Engineer: The target is a bacterial plasmid stabilization protein, with this sequence: MSKNYVLDMTNKAFKYLESLENKQCKQVAIKMLSLLRNPYPNDSELLRGHSRYRRVDIGEYRIIYVVEDNVIQILAIGPRNDDAVYKRFL

The starting minibinder is: MKKEFEKLVKEFEEGFKKFKKKGSGKEELSKAFILAIFYFAKSQPNSDSKKVKINQADFAELIEEVDDDTSEEELIKLFKKVLKKALKELEKEE

Modelled complex:
Amino acid sequence: MSKNYVLDMTNKAFKYLESLENKQCKQVAIKMLSLLRNPYPNDSELLRGHSRYRRVDIGEYRIIYVVEDNVIQILAIGPRNDDAVYKRFL
Amino acid sequence: MKKEFEKLVKEFEEGFKKFKKKGSGKEELSKAFILAIFYFAKSQPNSDSKKVKINQADFAELIEEVDDDTSEEELIKLFKKVLKKALKELEKEE
Repeated sequence: MSKNYVLDMTNKAFKYLESLENKQCKQVAIKMLSLLRNPYPNDSELLRGHSRYRRVDIGEYRIIYVVEDNVIQILAIGPRNDDAVYKRFL
Repeated sequence: MKKEFEKLVKEFEEGFKKFKKKGSGKEELSKAFILAIFYFAKSQPNSDSKKVKINQADFAELIEEVDDDTSEEELIKLFKKVLKKALKELEKEE
């Protein structure tokens, strides 16, 4: 219940966040940080065919992450409709 | 703890300056601040004491409060306030 999570992210995910315009960058950042309080929000889903990788969406973007112990690792950020970004982690 | 506080503030300010410089001539101070927060959090040593003791959720409130009207000086002040809180919490847990 009172587990303290920390957020980590891949360099590729960070570079994608950096590439976004101000408004979208803020929206995605807020969504990622919200996972620190609840890593399993109602809008989070497991990736089909995977037991650990999860996704959440915000606007036109998808965040792929995994929760291992107290670490939330952001694996990828990309457009909701572009599976190519996330396939590299399968 | 005061020496660690000043070190961490300096590290954040260096990252913030870097991302302000990358903002392609636009008024992107809030984005630079957000990127600096993530860069600061990402670059902290993965030591048990630092990783466990810095509550990154406190920085989420900073990002929600930031807008394009917030000055650079106020942004740094907000970061320092949250960092002081996080370091005080580390002292209580030890």

Analyst: Every structure and every effect on binding here is computed rather than measured.

Engineer: What is the verdict on arginine in place of the binder's Lys53?

Analyst: Neutral, by prediction. This loop lysine has no consistent partner, while arginine reaches the target's Asn4. The added touch brings no evident benefit, so the starting design remains the incumbent.

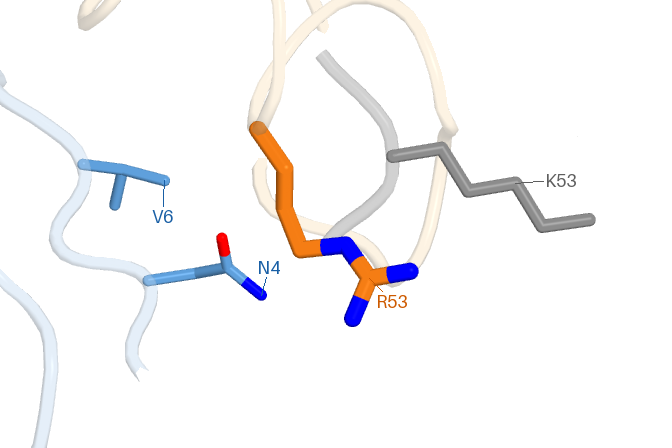
Arginine in place of Lys53 near the target's Asn4 and Val6, with the old side chain gray, the new one orange and target residues blue. The close-ups each come from a single predicted structure, whose polar contacts are dashed; some don't hold up in repeat predictions, and the text doesn't count them.

Engineer: Is binding diminished with isoleucine in place of Ser30 and leucine in place of Pro45, both in the binder's second helix?

Analyst: No, it is predicted to be enhanced, and both replacements are carried forward. Position 30 makes no lasting contact before or after. Pro45 makes none either, but leucine lies against Val6 and Asp8 on a target strand. The binder's Lys42 also trades its contact with the target's Asn11 for a salt bridge to Asp8 and a hydrogen bond to the Met9 backbone. Covering the strand with a nonpolar side chain plausibly helps, though neither replacement is tested alone.

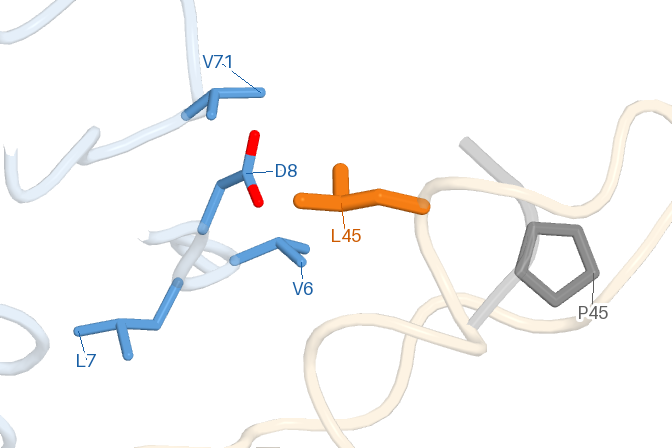
Leucine in place of Pro45, with the target's Val6, Leu7, Asp8 and Val71.

Engineer: Is binding lost with proline in place of the binder's Asp67?

Analyst: No, it's predicted to be preserved. Neither residue engages the target from this loop. Contacts shift elsewhere, including loss of the salt bridge from the binder's Lys22 to the target's Glu18, with little net effect. The incumbent stays.

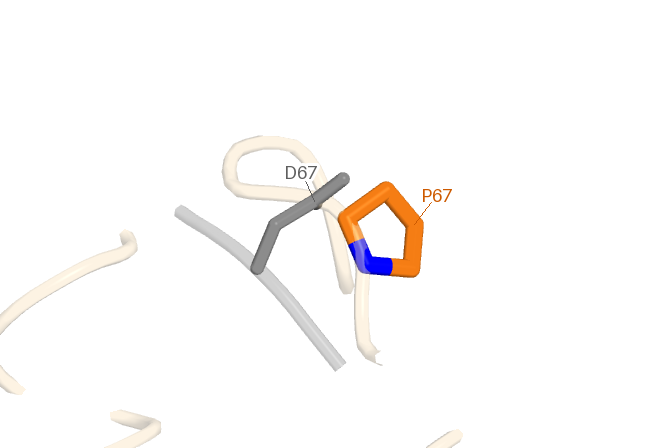
Proline in place of Asp67, with no target residue near enough to draw.

Engineer: With tyrosine in place of Lys42 and alanine in place of Gln56, how does the binder compare with the incumbent?

Analyst: It is predicted to bind worse, so both are dropped. Tyrosine rests against the target's Asp8 but gives up the salt bridge and the bond to Met9. In the binder's third helix, Gln56 touches the target's Val6 and hydrogen-bonds to the Leu7 backbone, whereas alanine only grazes the target's Leu33 and Leu36. Losing these polar links to the strand is a likely cause.

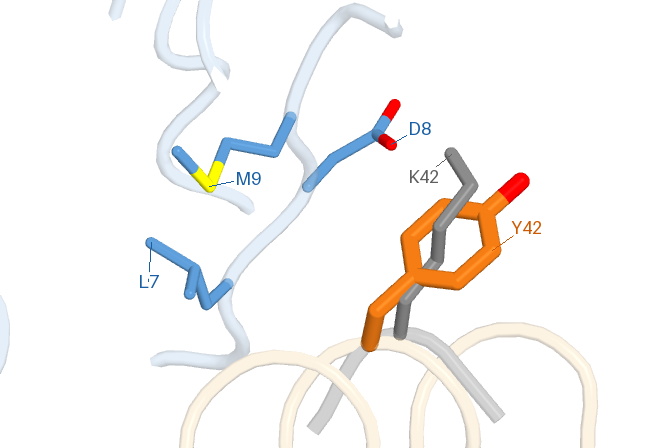
Tyrosine in place of Lys42, with the target's Leu7, Asp8 and Met9.

Engineer: Does binding survive aspartate in place of Glu61 and leucine in place of Ile63 in that third helix?

Analyst: Yes, it improves in the prediction, making this the new incumbent. The shorter acid keeps the salt bridge to the target's Arg37. Ile63 touches the target's Lys26, Ile30 and Leu33; leucine stays against that Ile30 and forms a backbone hydrogen bond with Lys26, while the binder's Phe59 comes to meet Leu33. The helix may sit more comfortably, but the credit belongs to the pair.

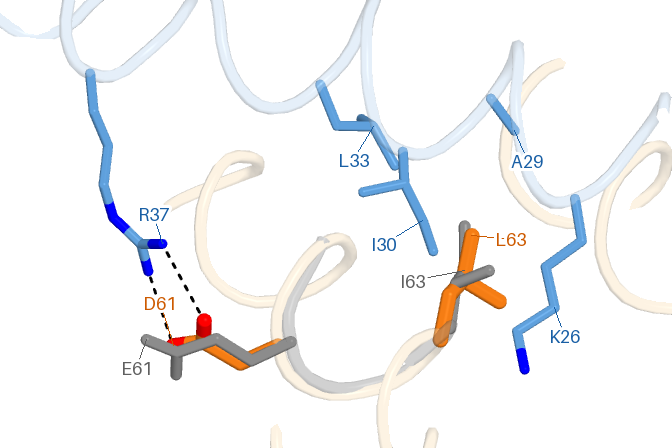
Leucine in place of Ile63 and aspartate in place of Glu61, with the target's Lys26, Ala29, Ile30, Leu33 and Arg37.

Engineer: And the verdict on leucine in place of the binder's Ala60?

Analyst: Predicted neutral, and it isn't kept. From the third helix, alanine touches only the target's Leu33, while leucine also reaches its Ile30, Ser34 and Arg37. However, the binder's Ala57 and Asp58 let go of Arg37, and its Leu63 loses the bond to Lys26. Gains and losses may cancel.

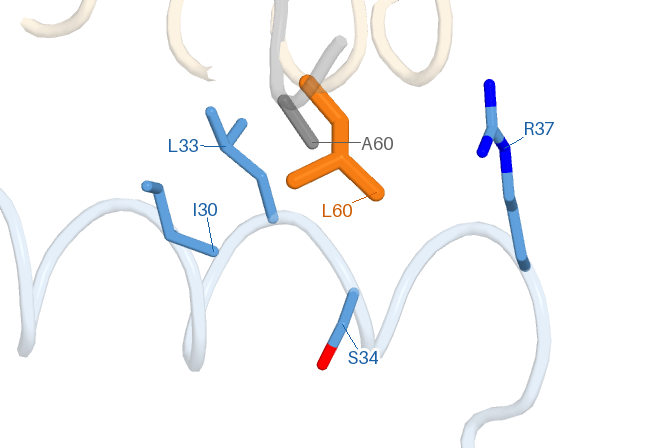
Leucine in place of Ala60, with the target's Ile30, Leu33, Ser34 and Arg37.

Engineer: Is binding diminished if the binder has lysine in place of Asn46 along with leucine in place of Ala60?

Analyst: No, the prediction leaves it undiminished, though no better, and the incumbent holds. Position 46, in the second helix, finds no regular partner as either residue. Leucine again spreads over the target's Ile30, Leu33 and Ser34, and again the binder's Asp58 salt bridge and Leu63 hydrogen bond disappear, suggesting the same trade.

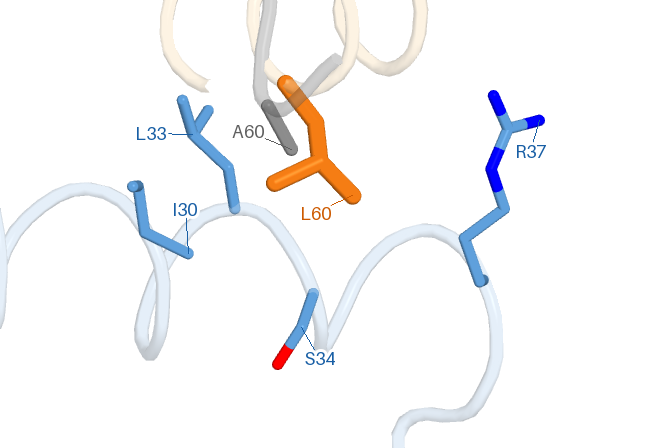
Leucine in place of Ala60 in this variant, beside the target's Ile30, Leu33, Ser34 and Arg37.

Engineer: Is binding lost with threonine in place of the binder's Lys31 and tyrosine in place of its Lys42?

Analyst: No, it's preserved in the model, and neither is adopted. From the second helix, Lys31 hydrogen-bonds to the backbone of the target's Glu18 and Leu20. Threonine bonds to Leu20 and Asn22 instead, touches Glu18 and keeps contact with Cys25, so a small polar residue seems workable here. Tyr42 merely brushes the target's Asp8. Its tolerance hints that losing Gln56 caused the earlier decline, although threonine could be compensating.

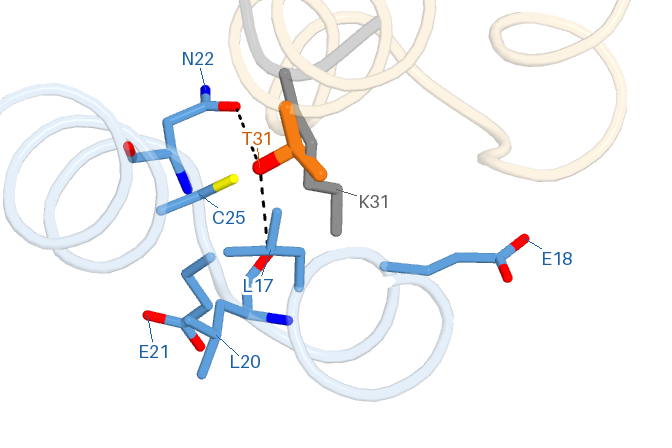
Threonine in place of Lys31, with the target's Leu17, Glu18, Leu20, Glu21, Asn22 and Cys25.

Engineer: With glutamine in place of the binder's Glu94, how does it compare with the incumbent?

Analyst: It is predicted to bind better and becomes the incumbent. The replacement removes a negative charge at the binder's C-terminal end. Neither residue has a steady hold on the target, so the contacts don't explain the gain.

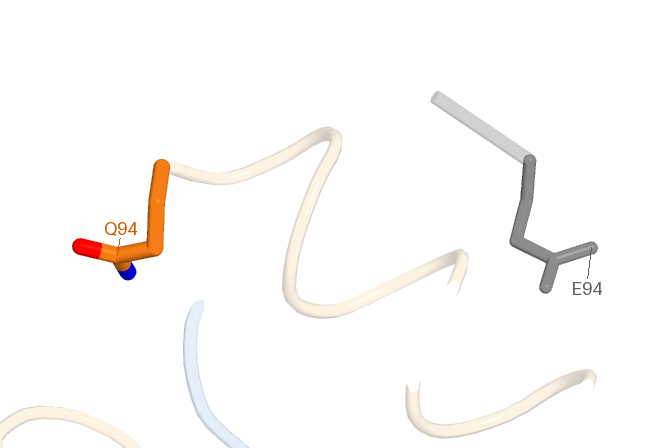
Glutamine in place of Glu94, with no target residue within drawing range.

Engineer: Does binding survive methionine in place of the binder's Leu35 and tyrosine in place of its Leu63?

Analyst: No, it weakens in the prediction, and both are discarded. In the second helix, methionine meets the same target residues as leucine: Phe14, Leu17 and Glu18. Tyrosine keeps the contacts of Leu63 and adds the target's Ala29, but across the interface the binder's Leu45 leaves the target's Val71, and its Gln56 leaves Val6. The bulky ring may shift the fit, or flexible methionine may cost more to hold still; this step can't separate them.

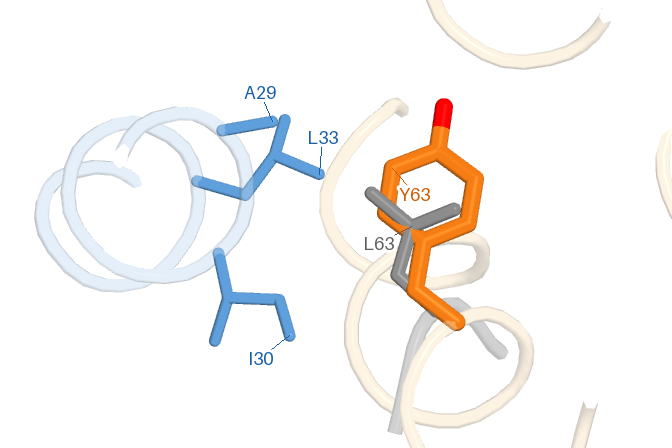
Tyrosine in place of Leu63, with the target's Ala29, Ile30 and Leu33.

Engineer: What is the verdict on asparagine in place of the binder's Ala60?

Analyst: Detrimental, as predicted, so alanine stays. Asparagine still touches the target's Leu33, but brings a polar amide to a nonpolar surface without gaining a hydrogen bond, and is less suited to a helix. The binder's Asp58 also loses its bridge to the target's Arg37. Leucine loses that too without a decline, so polarity or helix preference seems the better explanation.

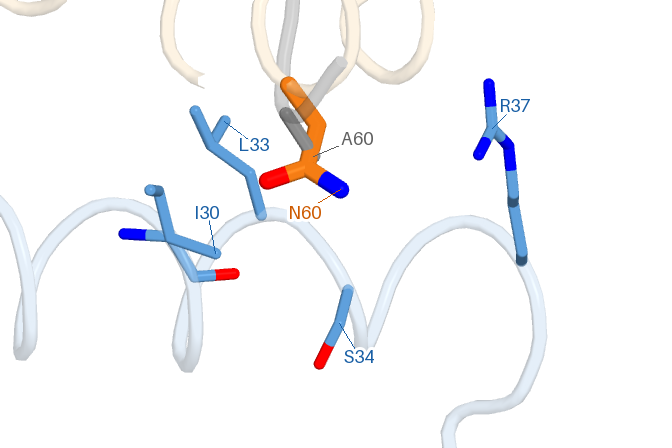
Asparagine in place of Ala60, with the target's Ile30, Leu33, Ser34 and Arg37.

Engineer: Is binding diminished with threonine in place of the binder's Ile30 and isoleucine in place of its Leu63?

Analyst: Yes, predicted binding is diminished, and the incumbent stands. The binder's Ile30 by now leans on the target's Asn22, which the smaller threonine hardly reaches. Isoleucine at 63 keeps the target's Ile30 but loses Leu33 and the bond to Lys26. That fits a preference for leucine's shape, though either replacement could be responsible.

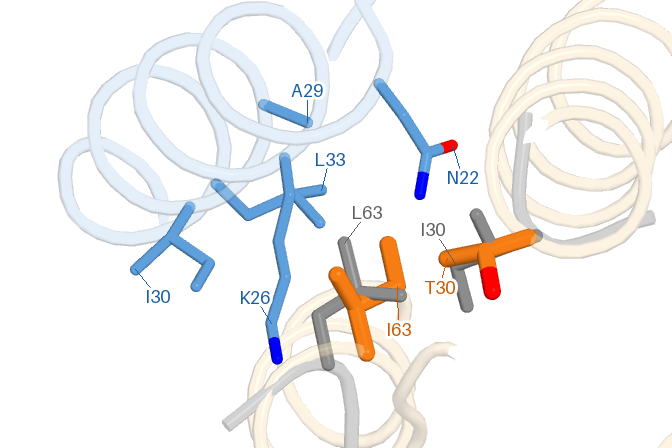
Isoleucine in place of Leu63 and threonine in place of the binder's Ile30, with the target's Asn22, Lys26, Ala29, Ile30 and Leu33.

Engineer: Is binding lost with arginine in place of the binder's Lys53 plus leucine in place of its Ala60?

Analyst: No, it's expected to be preserved, with no gain to carry forward. Lys53 now makes a backbone hydrogen bond with the target's Asn4, which the arginine variant lacks. Leucine once more covers the target's Ile30, Leu33, Ser34 and Arg37, while the binder's Ala57 parts from Arg37. Broader contact here still brings no advantage.

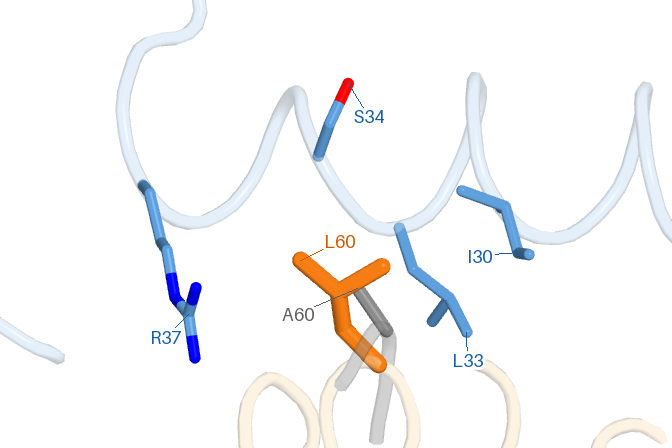
Leucine in place of Ala60 in this variant, next to the target's Ile30, Leu33, Ser34 and Arg37.

Engineer: With asparagine in place of the binder's Gln44, how does it compare with the incumbent?

Analyst: It binds worse in the model and is set aside. Neither side chain settles against the target, yet the binder's Leu45 loses the target's Val71, and its Leu63 loses Leu33. Asparagine favors helices less than glutamine and may unsettle the second helix, but direct contacts offer no explanation.

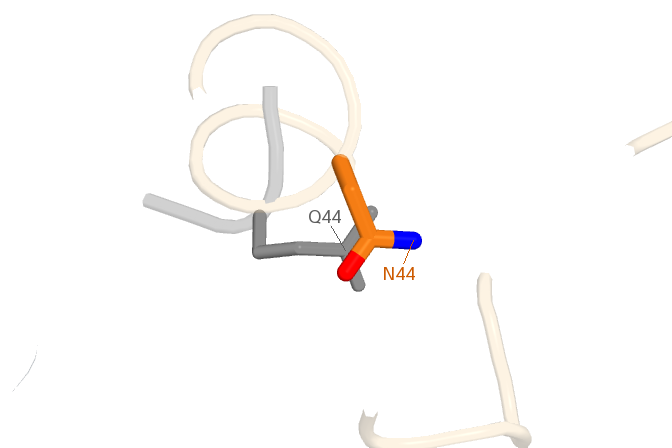
Asparagine in place of Gln44, with no target residue close enough to show.

Engineer: Does binding survive tyrosine in place of the binder's Lys22 and tryptophan in place of its Ala60?

Analyst: No, it is predicted to weaken sharply, and neither is retained. In the first helix, tyrosine exchanges the salt bridge to the target's Glu18 for a hydrogen bond and packing. Tryptophan reaches the same target residues as leucine, while the binder's Ile30, Ile34 and Leu45 each lose a contact. The large, rigid ring may wedge the proteins apart, though the lost charge could contribute.

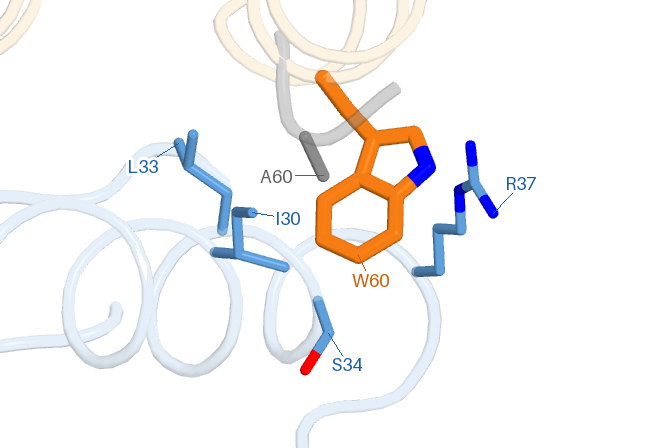
Tryptophan in place of Ala60, with the target's Ile30, Leu33, Ser34 and Arg37.

Engineer: And the verdict on methionine in place of the binder's Ile34?

Analyst: Strongly detrimental, by prediction, so isoleucine remains. Both lie against the target's Cys25 and Lys26 from the second helix. With methionine, the binder's Ile30 leaves the target's Asn22, and its Leu63 loses the bond to Lys26. A compact, branched side chain may brace this region better than a flexible one, although these modest changes hardly account for so large a drop.

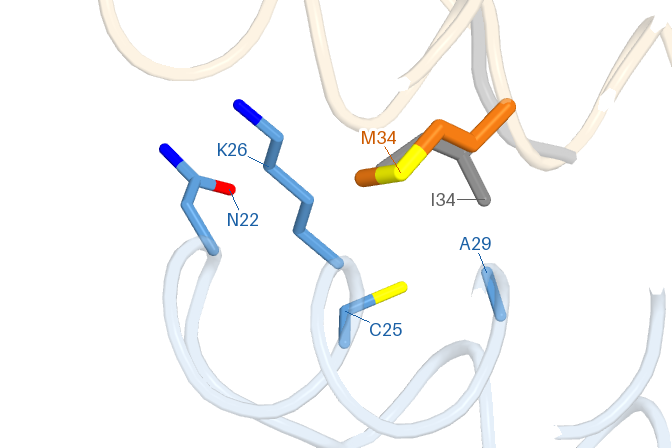
Methionine in place of Ile34, with the target's Asn22, Cys25, Lys26 and Ala29.

Engineer: Which design is best overall?

Analyst: The incumbent carrying Ile30, Leu45, Asp61, Leu63 and Gln94. It is predicted to bind far better than the starting design, with a confidently modelled interface.

Its sequence is: MKKEFEKLVKEFEEGFKKFKKKGSGKEELIKAFILAIFYFAKSQLNSDSKKVKINQADFADLLEEVDDDTSEEELIKLFKKVLKKALKELEKEQ

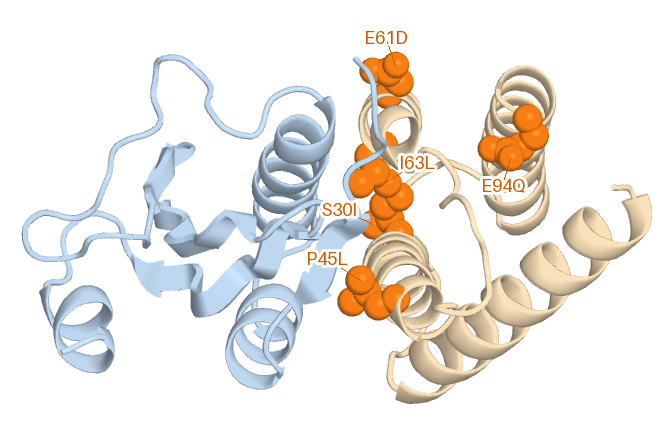
The final complex, with the target pale blue, the binder pale orange and side chains that differ from the start as orange spheres.

Engineer: So what does this target want from a binder?

Analyst: The predictions favor a nonpolar center with polar links around it. The binder's Phe38, never varied, sits among the target's Leu7, Met9, Leu17, Ala29, Met32 and Leu33, while its Phe19 and Leu35 cover the target's Phe14. The favored designs have isoleucine at binder position 34 against Cys25 and Lys26, leucine at 45 over Val6, and leucine at 63 against the target's Ile30 and Leu33. Position 60 suits alanine and tolerates leucine.

At the edges, they retain binder acids at 58 and 61 for the target's Arg37, Gln56 for its Leu7 backbone, and lysines at 22 and 42 for its Glu18 and Asp8, though Lys42 can be replaced in at least one setting. Glutamine is preferred at 44 and 94, for reasons the contacts leave open.

The predictions argue against methionine at 34 and asparagine at 44 or 60. Large aromatics at 60 or 63 and alanine at 56 are also suspect, though each appears only alongside another replacement. Touching more of this target does not by itself improve predicted binding.